A lone methionine, set on a helix among alanines, faced the binder from the middle of this site. It belonged to our target, the phage head-tail adaptor from Mahella australiensis.

Here is the target sequence: MYWVVKAMDAIDAMIAATNNLIAENPSKISIHRTEYIEDENGGRKKVEITLPPFSGRLVPSAAKPQMVRDEAGGLVRASWTLIAPPEADIRVGSDVEDTFIVNGQTFKVVGVIYRKWHDQAYAIHAEAEVML

And here is the 90-residue minibinder we started from: DKEVVLDLKIKVSDDPEEEEEAIDAMVEFLKKIVKAVEDGSDVYVSVTIVIDPSTASFIAEQFAQALKSAINELKDKSKGKFEYKIEVVR

Backbone model:
Amino acid sequence: MYWVVKAMDAIDAMIAATNNLIAENPSKISIHRTEYIEDENGGRKKVEITLPPFSGRLVPSAAKPQMVRDEAGGLVRASWTLIAPPEADIRVGSDVEDTFIVNGQTFKVVGVIYRKWHDQAYAIHAEAEVML
Amino acid sequence: DKEVVLDLKIKVSDDPEEEEEAIDAMVEFLKKIVKAVEDGSDVYVSVTIVIDPSTASFIAEQFAQALKSAINELKDKSKGKFEYKIEVVR
């Protein structure tokens, strides 16, 4: 019992499974973060940074795909999910904009879901929309 | 005893409460397999992962991969017969 509990720690098993899922079809993800902060005059100041890269996997969002038209009139899937390791730094909010590029397409993070067990994260599922 | 048949049926979803219950059930199930292996039993394991049609398949694949890894480690340590299957159903 004791050695099995340590060898098969559930959170570590779930983290390993996350990394295995990513490894089946990985992309190198560099989050470009734009933050908007108020200056002393009541205006908005734009601050930009690119975060260290991580390995993630971009998959279509579940249920019904939302389709949008690009400038050429072609239909493209708007909604995607980025599967990321639990330590990735991905944010959403009114004062922050996280974007990333996969295969020449820019995506905007519109939601961040932590998959957890007993308050420990084993994956991040970031909801993303294509930016046309 | 001589033969142990163990069944696990778990429902997985993106709901946090169901997710915690599913992982808890997985942990308790693995403990049962450990006991059967330590007892030198012939072990037969069946896992059914149930996922709502609206839930993305990668959520169930997460559980399937974690279970597969853990059960394979236990199978490698078994001195008796050890057979298992893992199915995902919607």

Nothing you will hear about was measured; every structure and every effect on binding was predicted.

That methionine was target M14, and binder I23, Q62 and F63 gathered around it. The binder's first helix also reached target R115, W117, H118 and Y122, while its second lay against the target helix and neighboring strands. Each variant was made from the best design so far, which I'll call the working design.

We began with F58M, E73K and K77A. Binder F58 rested against target V59, T81, I83 and H125, while E73 and K77 had no lasting contacts. This variant was predicted to bind far worse. The methionine kept target I83 but otherwise shifted to L21 and R57. A flexible chain may have filled that strand surface less well than a flat ring, though the other mutations could have contributed.

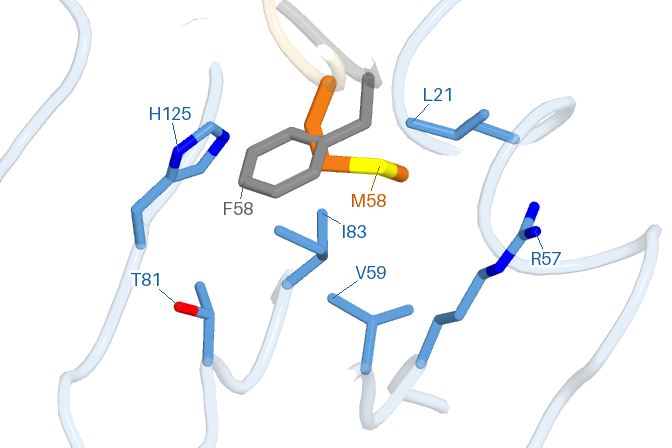
F58M is shown with target L21, R57, V59, T81, I83 and H125, the old side chain in gray, the new one in orange and the target's residues in blue. Throughout, dashed lines are the polar contacts of just the one model drawn; the text follows the consensus of the predictions, so the two can differ.

Next came D24Y and K77Q. Binder D24 hydrogen-bonded to target W117 and H118, and K77 was still unengaged. Carrying these mutations, the complex appeared more stable in the prediction, and this became the working design. The tyrosine only grazed W117, and binder E20 lost H118, but Q77 reached target Y2. Perhaps a neutral side chain suited the target's N-terminal loop, although the contacts did not clearly explain the gain.

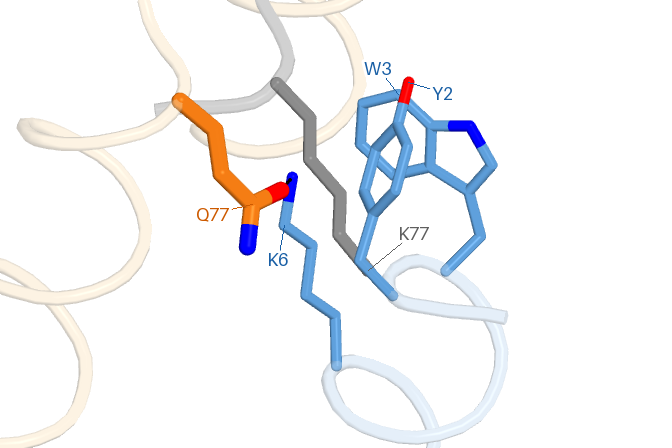
K77Q is shown with target Y2, W3 and K6.

Then we had E38N and A70Q, at two binder positions with no steady partner. They yielded a binder expected to grip the target more firmly, and both were kept. N38 lay against target V4 and V5 and hydrogen-bonded to the V5 backbone. Q70 bonded to the backbone of target M8 and touched M8 and A13, while Q77 moved from Y2 to V5. A loop leaves backbone groups exposed, and amide side chains can pair with them, so together these probably helped hold the loop.

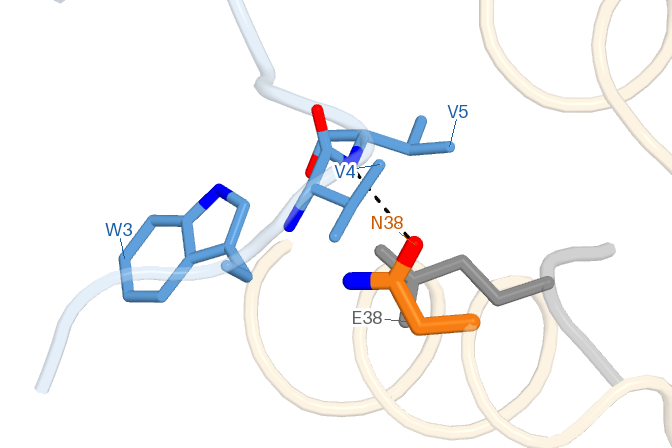
E38N is shown with target W3, V4 and V5.

Now consider Q62T with A66M. Binder Q62 touched target M14 and Y122 and hydrogen-bonded to T18 and the M14 backbone; A66 skimmed A13, M14 and A17. Predicted binding trailed that of the working design. M66 did settle against target A13 and M14, but T62 made only glancing contacts. Threonine was probably too short to do the glutamine's job.

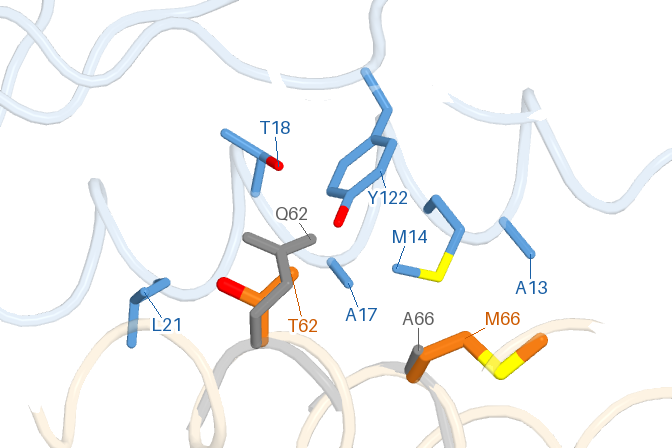
Q62T and A66M are shown with target A13, M14, A17, T18, L21 and Y122.

V34F and N38Y placed aromatic rings by the N-terminal loop, where binder V34 had touched target A7 and N38 had held V4 and V5. The computed verdict was far worse. F34 found target M1, W3 and V4, but Y38 found no stable partner. Binder Q70 also lost its bond to the M8 backbone, and Q77 lost V5. The added bulk seems to have displaced the loop.

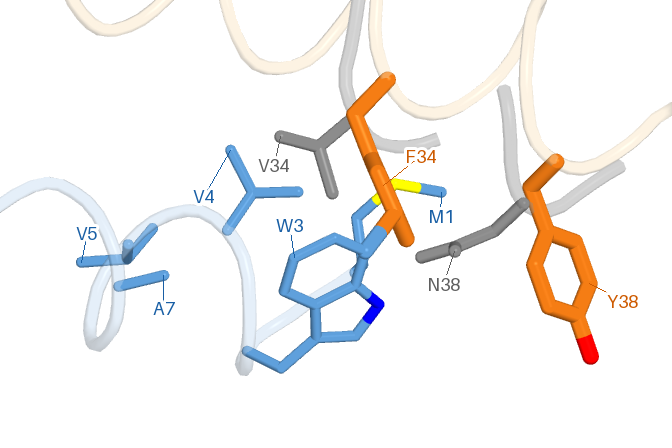
V34F and N38Y are shown with target M1, W3, V4, V5 and A7.

N38Y came up again, now with A56V. Binder N38 still had its bond to the V5 backbone, and A56 brushed target P60 and S61. According to the model, the pair probably lowered affinity a great deal. Y38 only brushed target M1 and W3, and V56 did the same with A63 and H125. Meanwhile binder F58 lost H125, and Q62 lost M14. Two large drops with tyrosine at 38 suggested a poor fit there, though it was never tested alone.

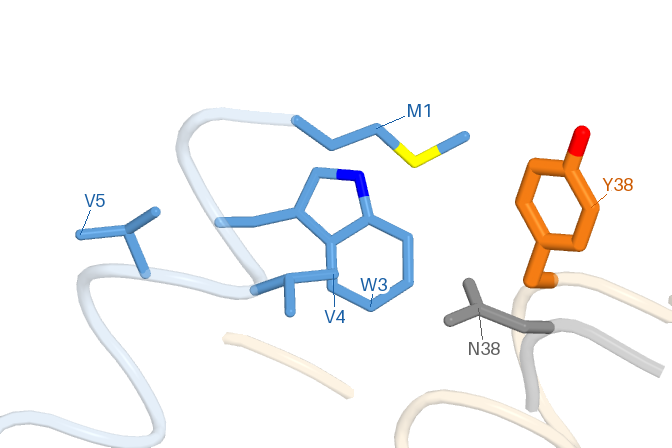
N38Y is shown with target M1, W3, V4 and V5.

The next variant combined Y24V, Q62I and Q65Y. Binder Y24 by now leaned on target W117, Q62 held M14, T18 and Y122, and Q65 touched A17 and hydrogen-bonded to target E24. Its interface was predicted to bind far worse. V24 kept W117, and Y65 kept its bond while spreading across target A17, N20, L21 and E24. But I62 touched only L21 and Y122, and binder N38 lost its backbone bond. Extra contact at the edge apparently could not compensate, perhaps because position 62 had left M14.

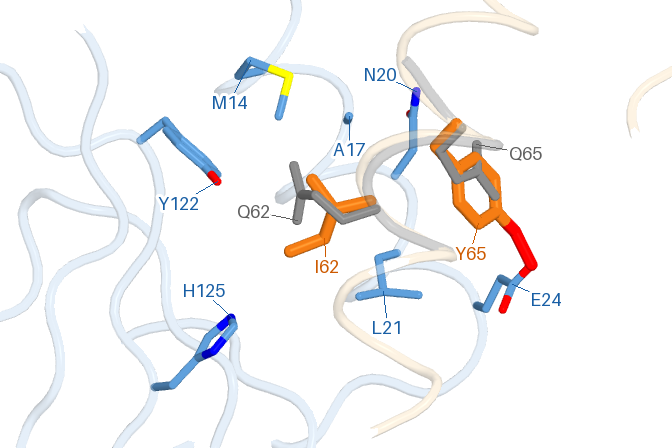
Q62I and Q65Y are shown with target M14, A17, N20, L21, E24, Y122 and H125.

With A66S and Q70I, we changed the binder alanine that skimmed the target helix and the glutamine bonded to the M8 backbone. The modelled complex appeared far less stable. It could not be placed with any confidence, so there were no new contacts to read. Isoleucine cannot make that side-chain hydrogen bond, and serine brings a hydroxyl to a nonpolar patch; either might have mattered.

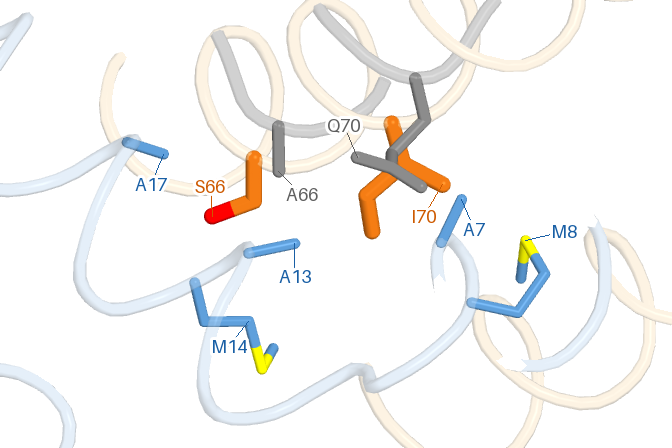
Q70I and A66S are shown with target A7, M8, A13, M14 and A17.

Then came E19D and P53V. Binder E19 formed a salt bridge with target R115 and both touched and hydrogen-bonded to Y122, while P53 grazed A63. The resulting binder was expected to grip far less firmly, and its position on the target was again uncertain. Aspartate keeps the charge but is one carbon shorter, so reach may have mattered here. Losing the proline could also have loosened the binder's loop.

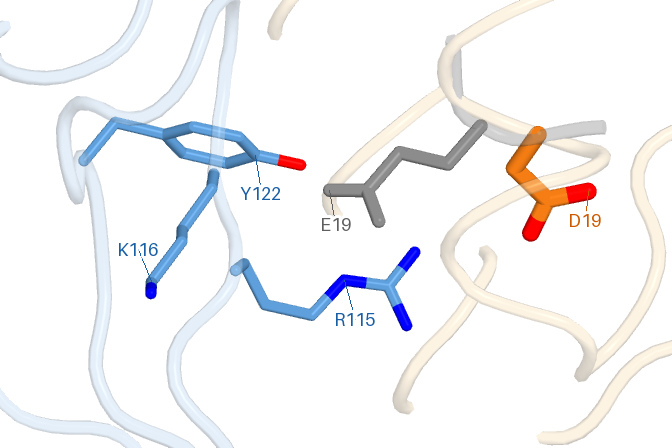
E19D is shown with target R115, K116 and Y122.

E19W, F58H and R90Y arrived together. Binder E19 held R115 and Y122, F58 covered its strand patch, and R90 just reached target A63. Predicted binding fell far behind that of the working design. W19 bonded to Y122 and touched target M14, but the salt bridge was gone, and binder I23 and F63 lost M14. H58 kept only V59 and I83, and Y90 had no regular partner. The missing charge and the smaller, more polar ring at 58 were both plausible causes.

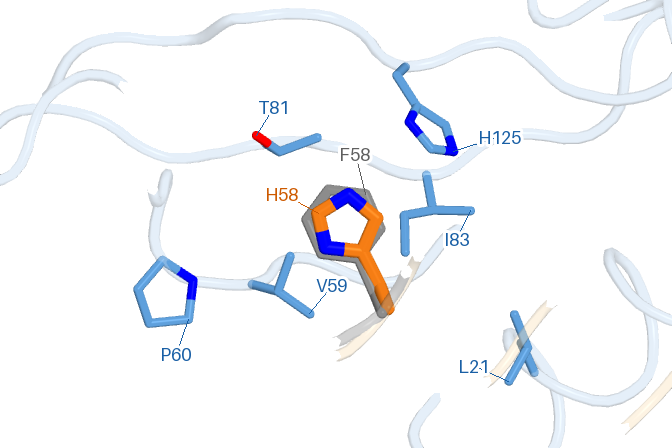
F58H is shown with target L21, V59, P60, T81, I83 and H125.

Next were Y24N, F58W and A66G. Binder Y24 lay on target W117, F58 on V59, T81, I83 and H125, and A66 lightly on the target helix. The computed call was far worse. N24 kept W117, and G66 made only faint contact. W58 kept V59 and I83 but traded T81 and H125 for L21 and R57, much as methionine had. Binder I23 and Q62 lost their packing against M14, though M26 gained some. The larger ring may have shifted the binder, and glycine may have weakened its helix.

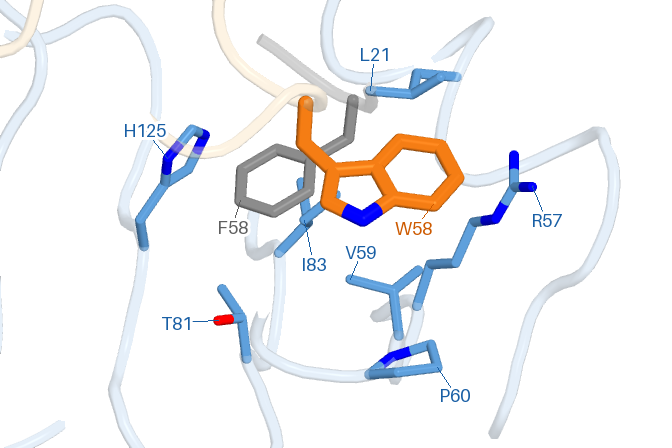
F58W is shown with target L21, R57, V59, P60, T81, I83 and H125.

We then had Q62L and L74I. Binder Q62 made its hydrogen bonds to the target helix, and L74 skimmed target V5 and K6. By the model's estimate, these probably lowered affinity. L62 touched target M14, A17, T18 and Y122 without those bonds, and I74 met V5. Binder E61 also came close to target E24, setting two negative charges together. That repulsion, the lost bonds or a beta-branched residue in the helix could each have contributed.

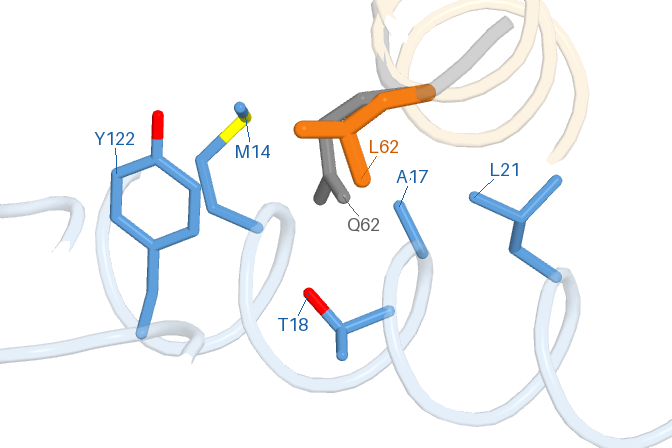
Q62L is shown with target M14, A17, T18, L21 and Y122.

K31R, V37I and A56S were conservative mutations. Binder K31 had no steady partner, V37 grazed target V5, and A56 grazed P60 and S61. This variant was predicted to bind worse. R31 and I37 made no lasting contact, and S56 brushed target A62 and R115. Nearby, binder F58 lost T81 and H125, and Q65 lost its bond to target E24. A small change at 56 may have unseated the phenylalanine, which also slipped in the A56V variant.

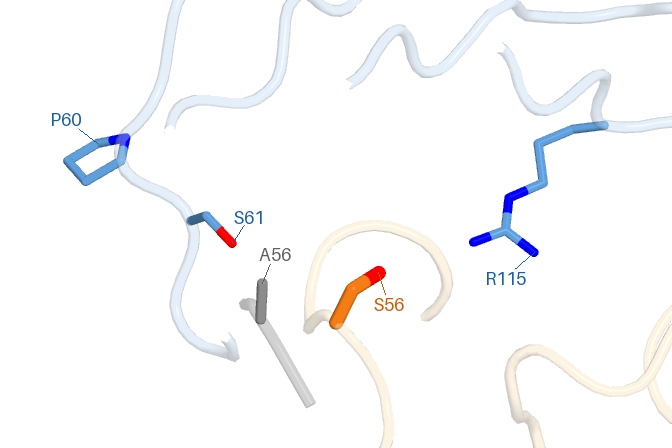
A56S is shown with target P60, S61 and R115.

Then we had Y24D, V27A and S69L. Binder Y24 leaned on target W117, V27 skimmed A10, and S69 was unengaged. The predicted complex appeared more stable, and all three mutations entered the working design. D24 recovered its hydrogen bonds to W117 and H118, A27 brushed A10 and W117, and L69 met target A16. Binder E20 regained H118 and M26 reached A10 and M14, although N38 lost its backbone bond and Q70 its packing against M8. The added nonpolar contact along the target helix may have helped. Notice that position 24 had now changed in both directions within improved variants, so we could not credit the aspartate itself.

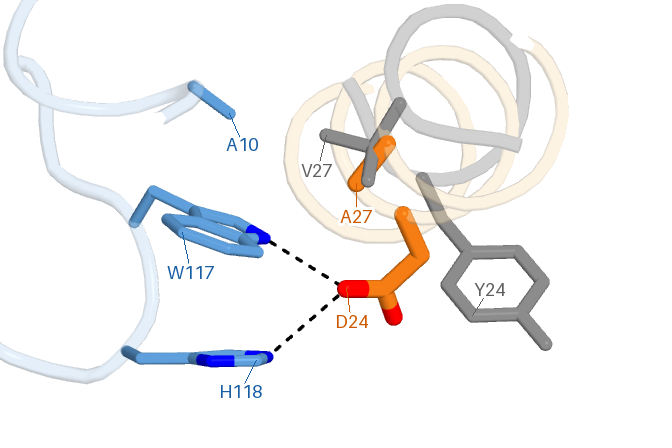
Y24D and V27A are shown with target A10, W117 and H118.

D15N, E19K and E61R all moved the binder toward positive charge. D15 had no regular partner, E19 paired with target R115 and Y122, and E61 sat near the like charge of target E24. This binder was expected to grip far less firmly, and no reliable arrangement of the complex emerged. A lysine facing R115 would likely turn attraction into repulsion, masking any benefit at 61.

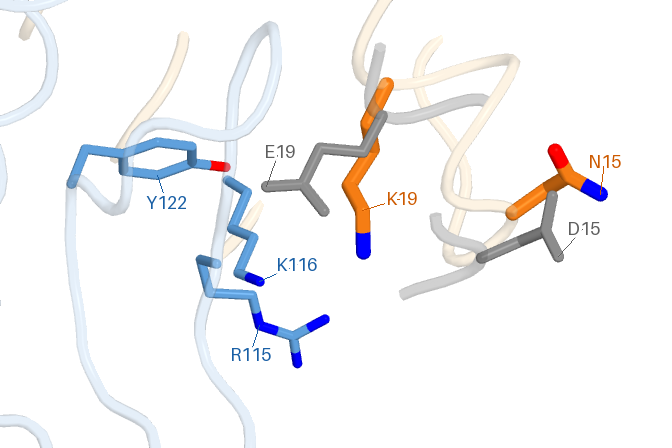
E19K and D15N are shown with target R115, K116 and Y122.

Next came A27V and E73V. Binder A27 brushed target A10 and W117, while E73 by now touched A7 and M8 and bonded to the M8 backbone. Predicted binding resembled that of the working design, which stayed unchanged. V27 leaned on W117, V73 only grazed target K6, and binder M26 lost A10 and M14. Either those lost contacts were worth little, or the valine at 27 made up for them.

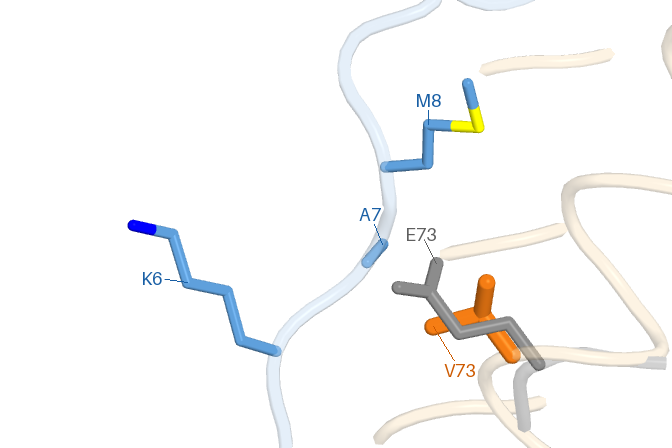
E73V is shown with target K6, A7 and M8.

Q62L returned, paired with E73N. Binder Q62 touched target M14, A17, L21 and Y122 and bonded to T18 and the M14 backbone; E73 held A7 and M8. The computed call was no real difference, and neither mutation was kept. L62 touched M14, A17, T18 and Y122, while N73 only skimmed the loop. Binder Q70 regained its packing against M8, and M26 lost A10 and M14. So the hydrogen bonds at 62 looked dispensable here, perhaps because leucine still covered M14. The earlier drop with Q62L may have reflected L74I or the different working design.

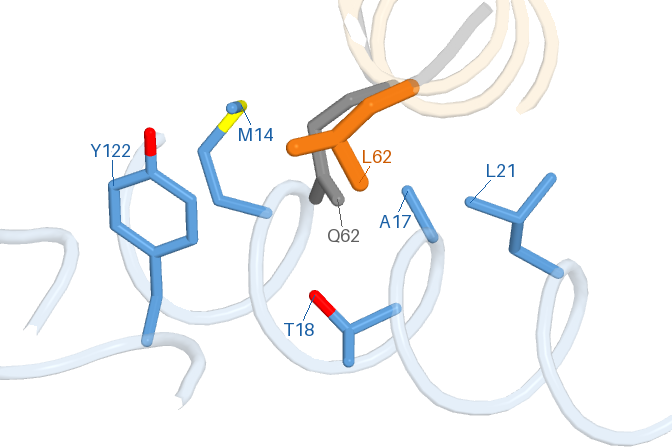
Q62L is shown with target M14, A17, T18, L21 and Y122.

The best design overall was therefore the one made by Y24D, V27A and S69L. It differed from the start by V27A, E38N, S69L, A70Q and K77Q, and was predicted to bind far better, with a confidently modelled interface.

Here is its sequence: DKEVVLDLKIKVSDDPEEEEEAIDAMAEFLKKIVKAVNDGSDVYVSVTIVIDPSTASFIAEQFAQALKLQINELKDQSKGKFEYKIEVVR

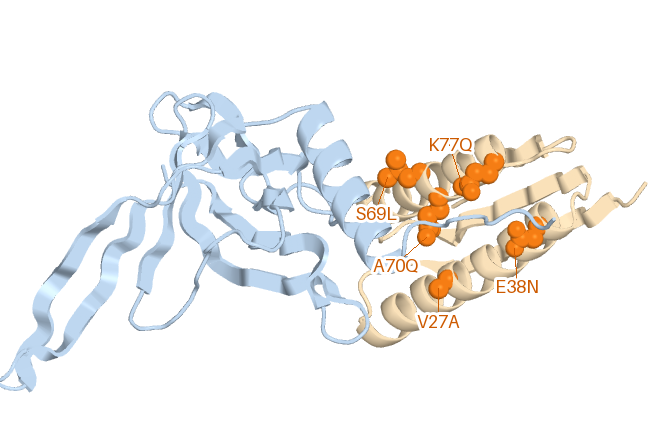
The whole final complex is shown with the target in pale blue, the binder in pale orange and the side chains that differ from the start as orange spheres.

So what did this target want? Bearing in mind that mutations always came in groups, the predictions favored glutamate at binder 19, with the charge and reach for target R115 and Y122, and phenylalanine at 58, against V59, T81, I83 and H125. They favored surrounding target M14 with binder I23, F63 and a side chain at 62 that could cover it, preferably glutamine, though leucine was tolerated once. Along the N-terminal loop they favored neutral amides at binder 38, 70 and 77. Alanine suited binder 56 and 66, and leucine at 69 could reach target A16, while 24, 27 and 73 allowed some choice. The predictions argued against shortening, removing or reversing the charged side chain at 19, replacing the ring at 58, putting beta-branched residues at 62 or 70, and crowding the loop with aromatic rings at 34 and 38.